The target is a four helix bundle protein from Robertkochia.

Target sequence: MNHLEIKSFEFSLNIVKFCKGLATEQKEYIISKQLLKSGTAIGANYREAAYAESRADFIHKMCISQKECNETIYWLDILQRSNDYDEEFQKQLKEEATVLMKLISKTILTAKRNRKAQKI

Starting antibody Fv, numbered sequentially along each chain: VH: QVQLQQPGAELVKPGASVKLSCKASGYTFAVYFMHWVKQRPGRGLEWIGRIFPLTDTTKYNEKFKSKATLTVDKPSSTAYMQLSSLTSEDSAVYYCARRSLRRDSGFDYWGQGTTLTVSS VL: QAVVTQESALTTSPGETVTLTCRSSTGAITTNSRVNWVQEKPDHLFTGLIGGTSNRIPGVPARFSGSLIGDKAALTITGAQTEDEAIYFCALEENGVAVFGGGTKLTVL

All structures and changes in binding are computed, not measured.

## Variant 1: VH F52W and R102E

Against the target, the VH F52W/R102E form is predicted to perform far worse than the starting design, which remains the incumbent. Originally, VH F52 in CDR-H2 rests against target F89, and VH R102 in CDR-H3 against target Y85. The variant cannot be placed reliably. The larger indole may crowd the interface, or glutamate may be repelled by the acidic target loop around Y85, but the mutations cannot be judged separately.

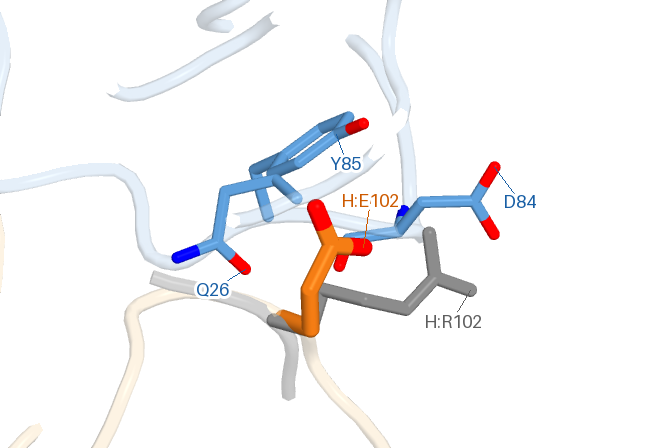
VH R102E is overlaid on the incumbent's pose near target Q26, D84 and Y85, with the old side chain gray, the new one orange and target residues blue. These views use one predicted model apiece and draw its polar contacts as dashes; the text counts only contacts that most of the models share.

## Variant 2: VH Y32L and F33G

Following VH Y32L and F33G, predicted binding is greatly reduced. In the incumbent's CDR-H1, Y32 hydrogen-bonds to target E25, while F33 lies against target D86 and F89. No dependable complex emerges for the variant. Leucine cannot make that side-chain hydrogen bond and glycine removes a whole ring, so either loss could be responsible.

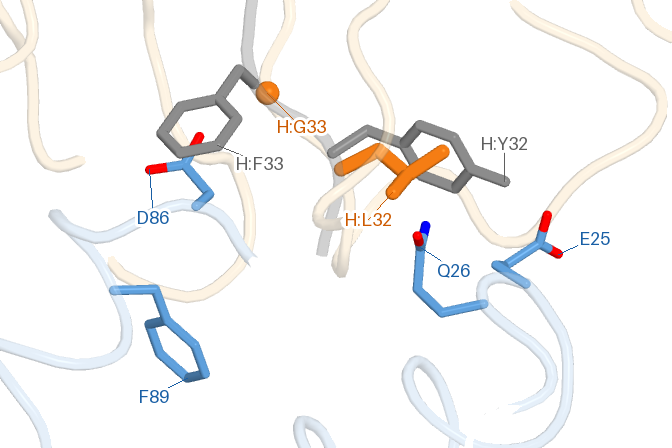
VH Y32L and F33G are shown with target E25, Q26, D86 and F89.

## Variant 3: VH R103Q

Compared with the incumbent, the computed outcome for VH R103Q is a large loss. This CDR-H3 arginine lies along target N83, D84 and Y85, hydrogen-bonding to N83 and the loop backbone, and forms a salt bridge with target E87. With glutamine, the binding mode is uncertain, suggesting that a shorter, neutral side chain cannot hold this acidic region.

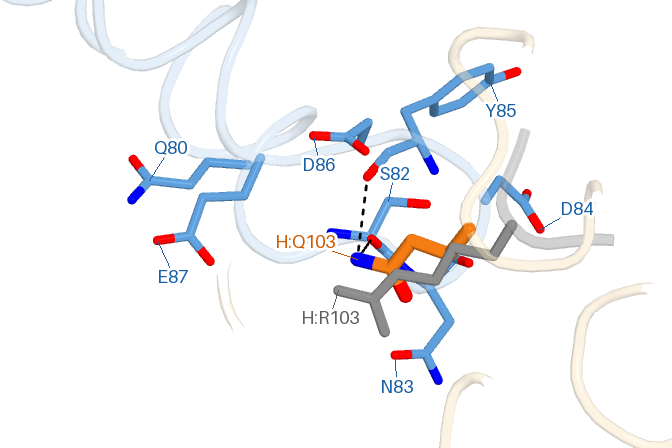
VH R103Q is shown beside target residues N83 through E87.

## Variant 4: VH L101I

For this binder, VH L101I greatly helps predicted binding, and the variant becomes the incumbent. Isoleucine keeps leucine's contacts with target Q26 and F89 and its main-chain hydrogen bond to target D86, and also touches target Y85. Elsewhere, VL E93 no longer sits close to the like-charged target D86. Branching at the beta carbon restricts backbone conformation, which may settle CDR-H3 against the target loop.

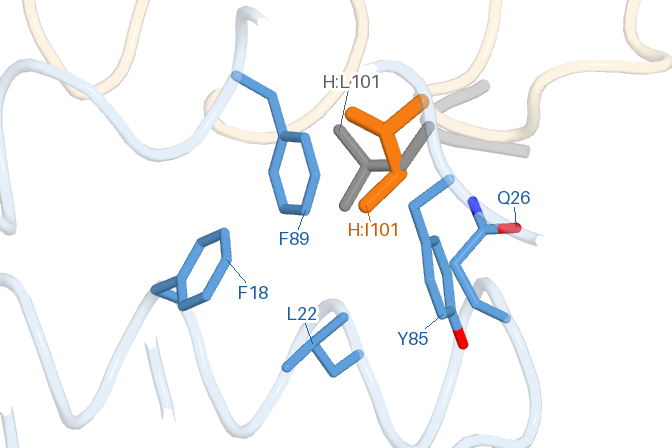
VH L101I is shown among target F18, L22, Q26, Y85 and F89.

## Variant 5: VH R103G

For the VH R103G variant, predicted affinity falls sharply relative to the incumbent. There, the arginine contacts target N83 and Y85 and pairs its backbone with that of target D84. Glycine could in principle keep this pairing, but no convincing pose is found. Lost side-chain packing and added loop flexibility are both plausible causes.

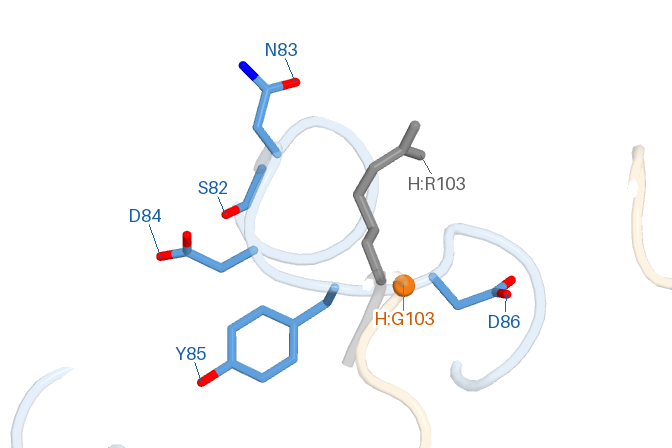
VH R103G is superimposed on the incumbent's pose beside target S82 through D86.

## Variant 6: VH T55M

With VH T55M, the modelled complex stays about as stable as before, and the incumbent is retained. Threonine at this CDR-H2 position touches target Q92, whereas the longer methionine also reaches target N14 and L93. The wider contact brings no evident benefit, perhaps because ordering a flexible side chain offsets it.

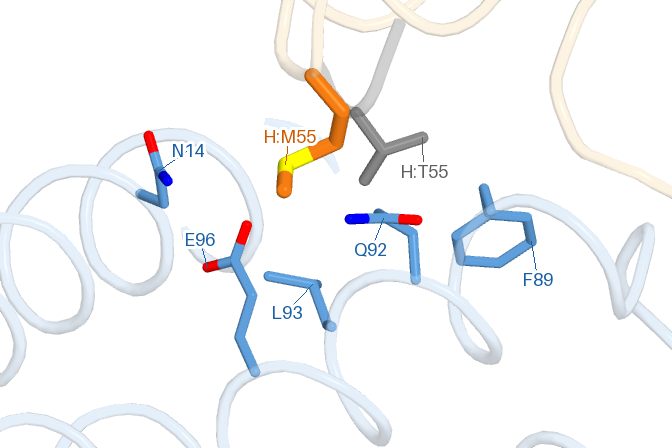
VH T55M is shown with target N14, Q92 and L93.

## Variant 7: VH R102P and R103N

The VH R102P/R103N form is expected to perform much worse than the incumbent. Before mutation, VH R102 meets target Q26 and Y85, and VH R103 follows target N83 through Y85. The variant has no well-defined position on the target. Proline may distort CDR-H3, and asparagine lacks arginine's reach and charge, but their separate effects are unknown.

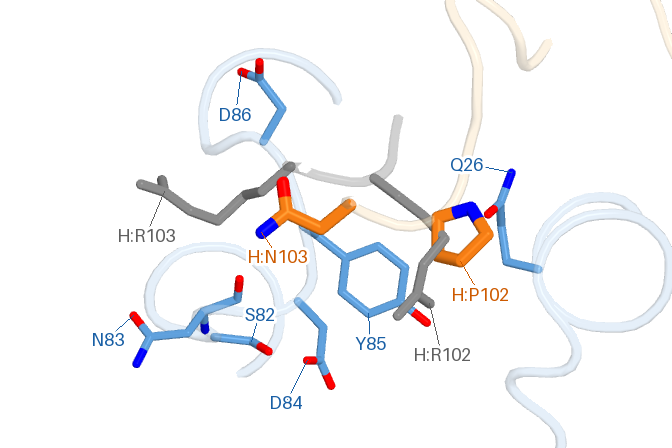
VH R102P and R103N are overlaid on the incumbent's pose near target Q26 and S82 through D86.

## Variant 8: VH I101N and R102S

After VH I101N and R102S, computed binding is severely reduced. VH I101 normally nestles among target Q26, Y85 and F89, with VH R102 also covering the first two. The new contacts cannot be assigned with confidence. A polar amide probably suits the aromatic surface poorly, although shortening the neighbouring arginine to serine may also contribute.

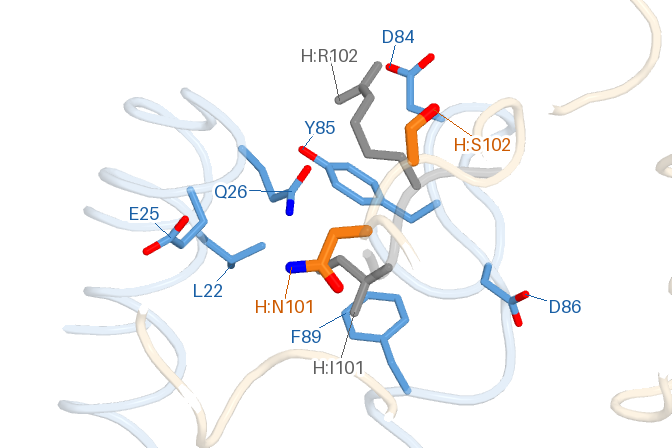
VH I101N and R102S are placed on the incumbent's pose near target Q26, Y85, D86 and F89.

## Variant 9: VH V31R

The predicted result for VH V31R, set against the incumbent, is a heavy loss. This CDR-H1 valine sits on target G21, where the absence of a side chain allows a close approach to the helix. The variant yields no trustworthy pose, plausibly because a long, charged residue does not fit so tight a space.

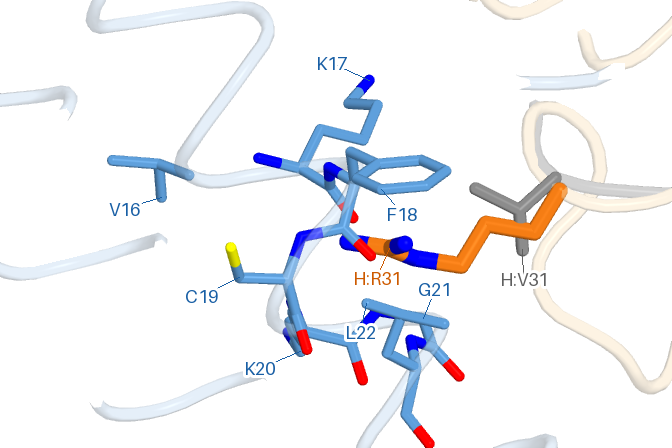
VH V31R is superimposed on the incumbent's pose beside target V16 through L22.

## Variant 10: VH R103W

In this binder, VH R103W strongly hinders modelled binding. Arginine's packing against target N83 and Y85 and its backbone bond to target D84 give way to an unresolved arrangement. Bulk alone appears insufficient here, since tryptophan is large but offers neither a flexible chain nor a positive charge.

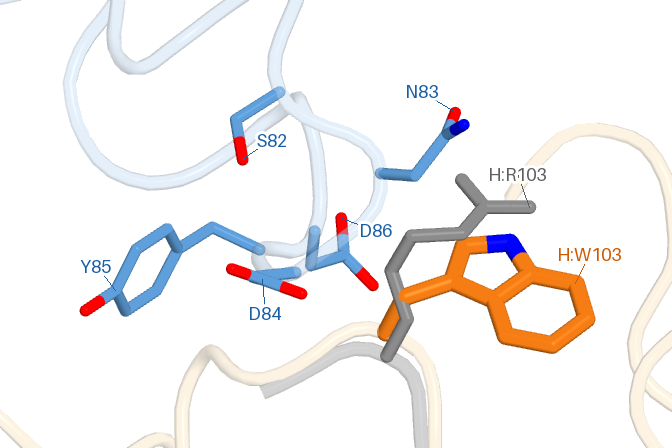
VH R103W is overlaid on the incumbent's pose next to target S82 through D86.

## Variant 11: VH I101V

For the VH I101V variant, predicted affinity stays roughly level, so isoleucine is kept. Valine preserves the contacts with target Q26, Y85 and F89 and the backbone bond to target D86. VL E93 again approaches target D86, and VH F33 loses contact with target F89, without a clear net cost. The tolerance of valine suggests that beta branching matters more than isoleucine's extra carbon.

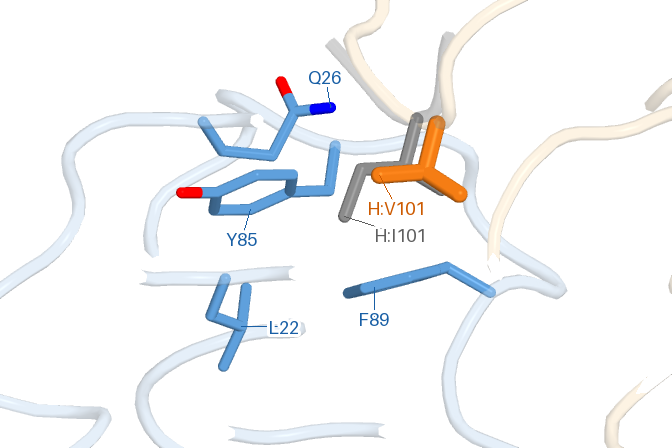
VH I101V is shown among target L22, Q26, Y85 and F89.

## Variant 12: VH A30L and F33Y

Owing to VH A30L and F33Y, the complex is predicted to strengthen, and both mutations pass into the incumbent. VH A30 has no persistent contact, whereas leucine reaches target K17, presumably using the lysine's aliphatic stem. VH Y33 keeps phenylalanine's contact with target F89 and adds packing against target E88, along with hydrogen bonds to target D86 and the F89 backbone. A hydroxyl-bearing ring seems well matched to this aromatic and acidic patch, but neither mutation can be credited alone.

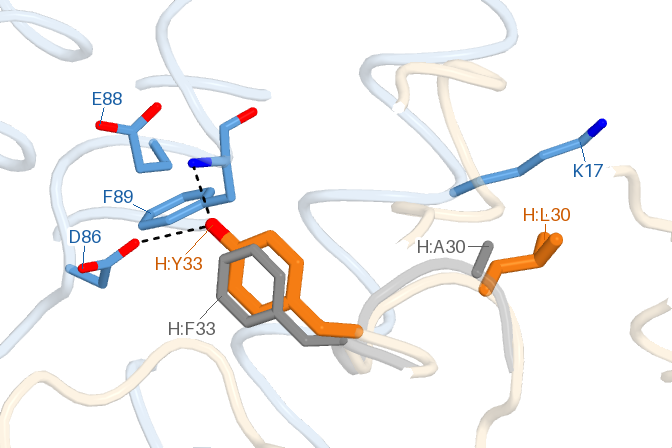
VH A30L and F33Y are shown with target K17, D86, E88 and F89.

## Variant 13: VH R103F

Against the target, the VH R103F form is computed to fare far worse than the incumbent. Arginine now runs along target N83 through D86, still backbone-bonded to D84, while the phenylalanine variant cannot be positioned reliably. As with glutamine, glycine and tryptophan, the result points to a need for a long, positive side chain beside this acidic loop.

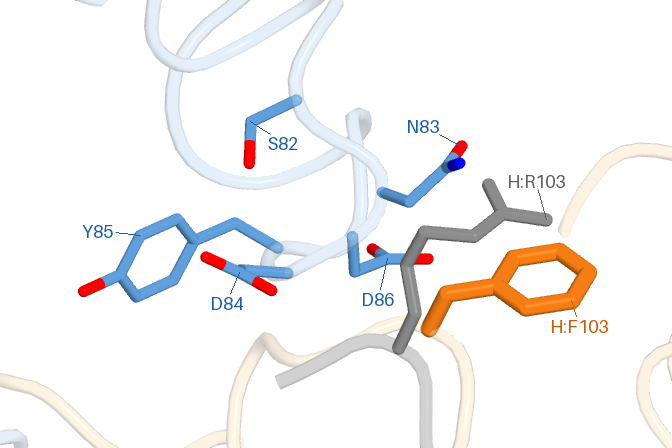
VH R103F is placed on the incumbent's pose beside target S82 through D86.

## Variant 14: VH T28D

Following VH T28D, predicted binding is enhanced, and the variant becomes the incumbent. This CDR-H1 threonine touches target E25 and hydrogen-bonds to it through both backbone and side chain. Aspartate keeps the packing and backbone bond but loses the side-chain bond and places one acid near another. These contacts do not explain the gain.

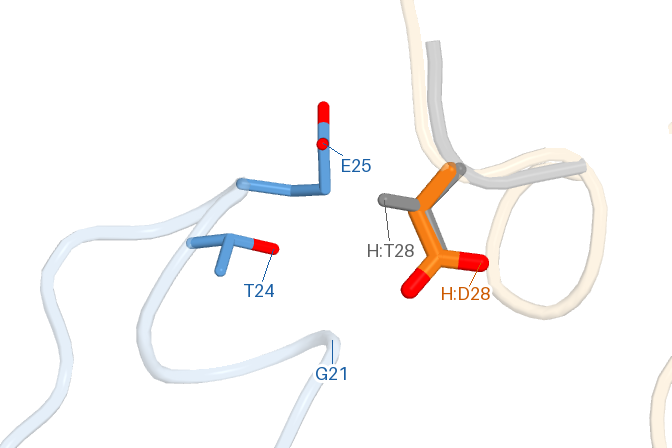
VH T28D is shown with target G21, T24 and E25.

## Variant 15: VH I101L

Relative to the incumbent, the computed outcome for the reversion VH I101L is a loss, so isoleucine stays. Both residues contact target Y85 and F89 and bond to the backbone of target D86, and leucine additionally reaches target F18. Contact with Y85 is therefore unlikely to explain isoleucine's advantage by itself. A preference for a beta-branched hydrophobic residue better fits all the variants at this position.

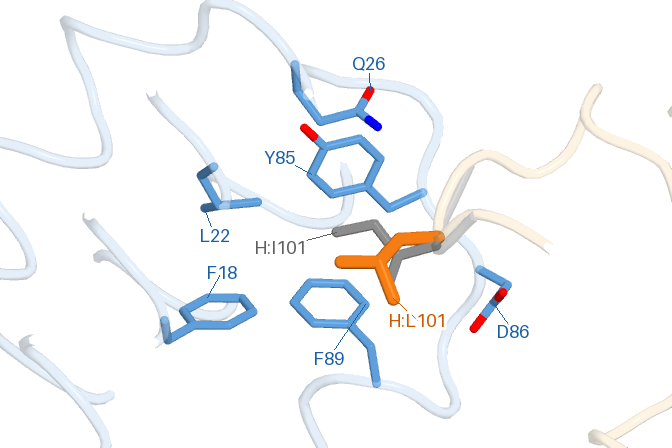
VH I101L is shown among target F18, Y85, D86 and F89.

## The final design and what the target favors

The best design carries VH T28D, A30L, F33Y and L101I, with VL unchanged. It is predicted to bind far better than the starting design, through a confidently modelled interface.

Final sequence: VH: QVQLQQPGAELVKPGASVKLSCKASGYDFLVYYMHWVKQRPGRGLEWIGRIFPLTDTTKYNEKFKSKATLTVDKPSSTAYMQLSSLTSEDSAVYYCARRSIRRDSGFDYWGQGTTLTVSS VL: QAVVTQESALTTSPGETVTLTCRSSTGAITTNSRVNWVQEKPDHLFTGLIGGTSNRIPGVPARFSGSLIGDKAALTITGAQTEDEAIYFCALEENGVAVFGGGTKLTVL

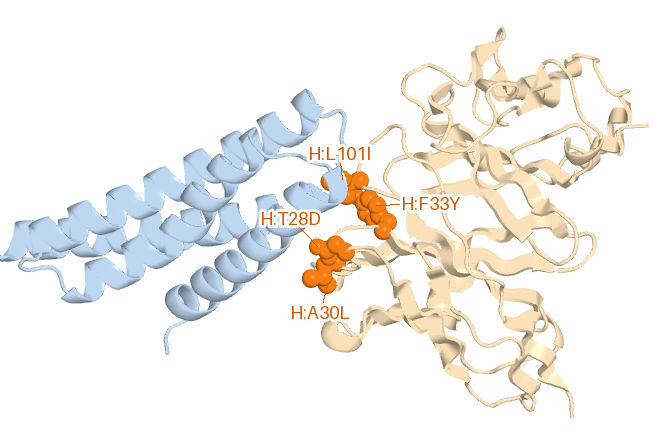
The final complex is shown with the target pale blue, the binder pale orange and the side chains that differ from the start as orange spheres.

The predictions favor a binder whose CDR-H3 pairs its backbone with target D84 and D86. This works best with isoleucine or valine at VH 101, against target Y85 and F89, and arginine at VH 103. Positive charge complements the surrounding acids: in the final model, VH R103 forms a salt bridge with target D84, VH R99 and VL R34 with target D86, and VH R50 and K59 with target E88. Of these, only VH R103 is tested by mutation.

In CDR-H1, the predictions favor compact valine at VH 31 over target G21, leucine at VH 30 together with tyrosine at VH 33, and, for unclear reasons, aspartate at VH 28. VH Y32, F52 and R102 seem worth keeping, although that evidence comes only from paired mutations. VH 55 accepts threonine or methionine about equally. The changes to avoid are neutral replacements for VH R103, a long charged residue at VH 31 and leucine at VH 101, and probably also a polar residue at VH 101 or removal of the ring at VH 33.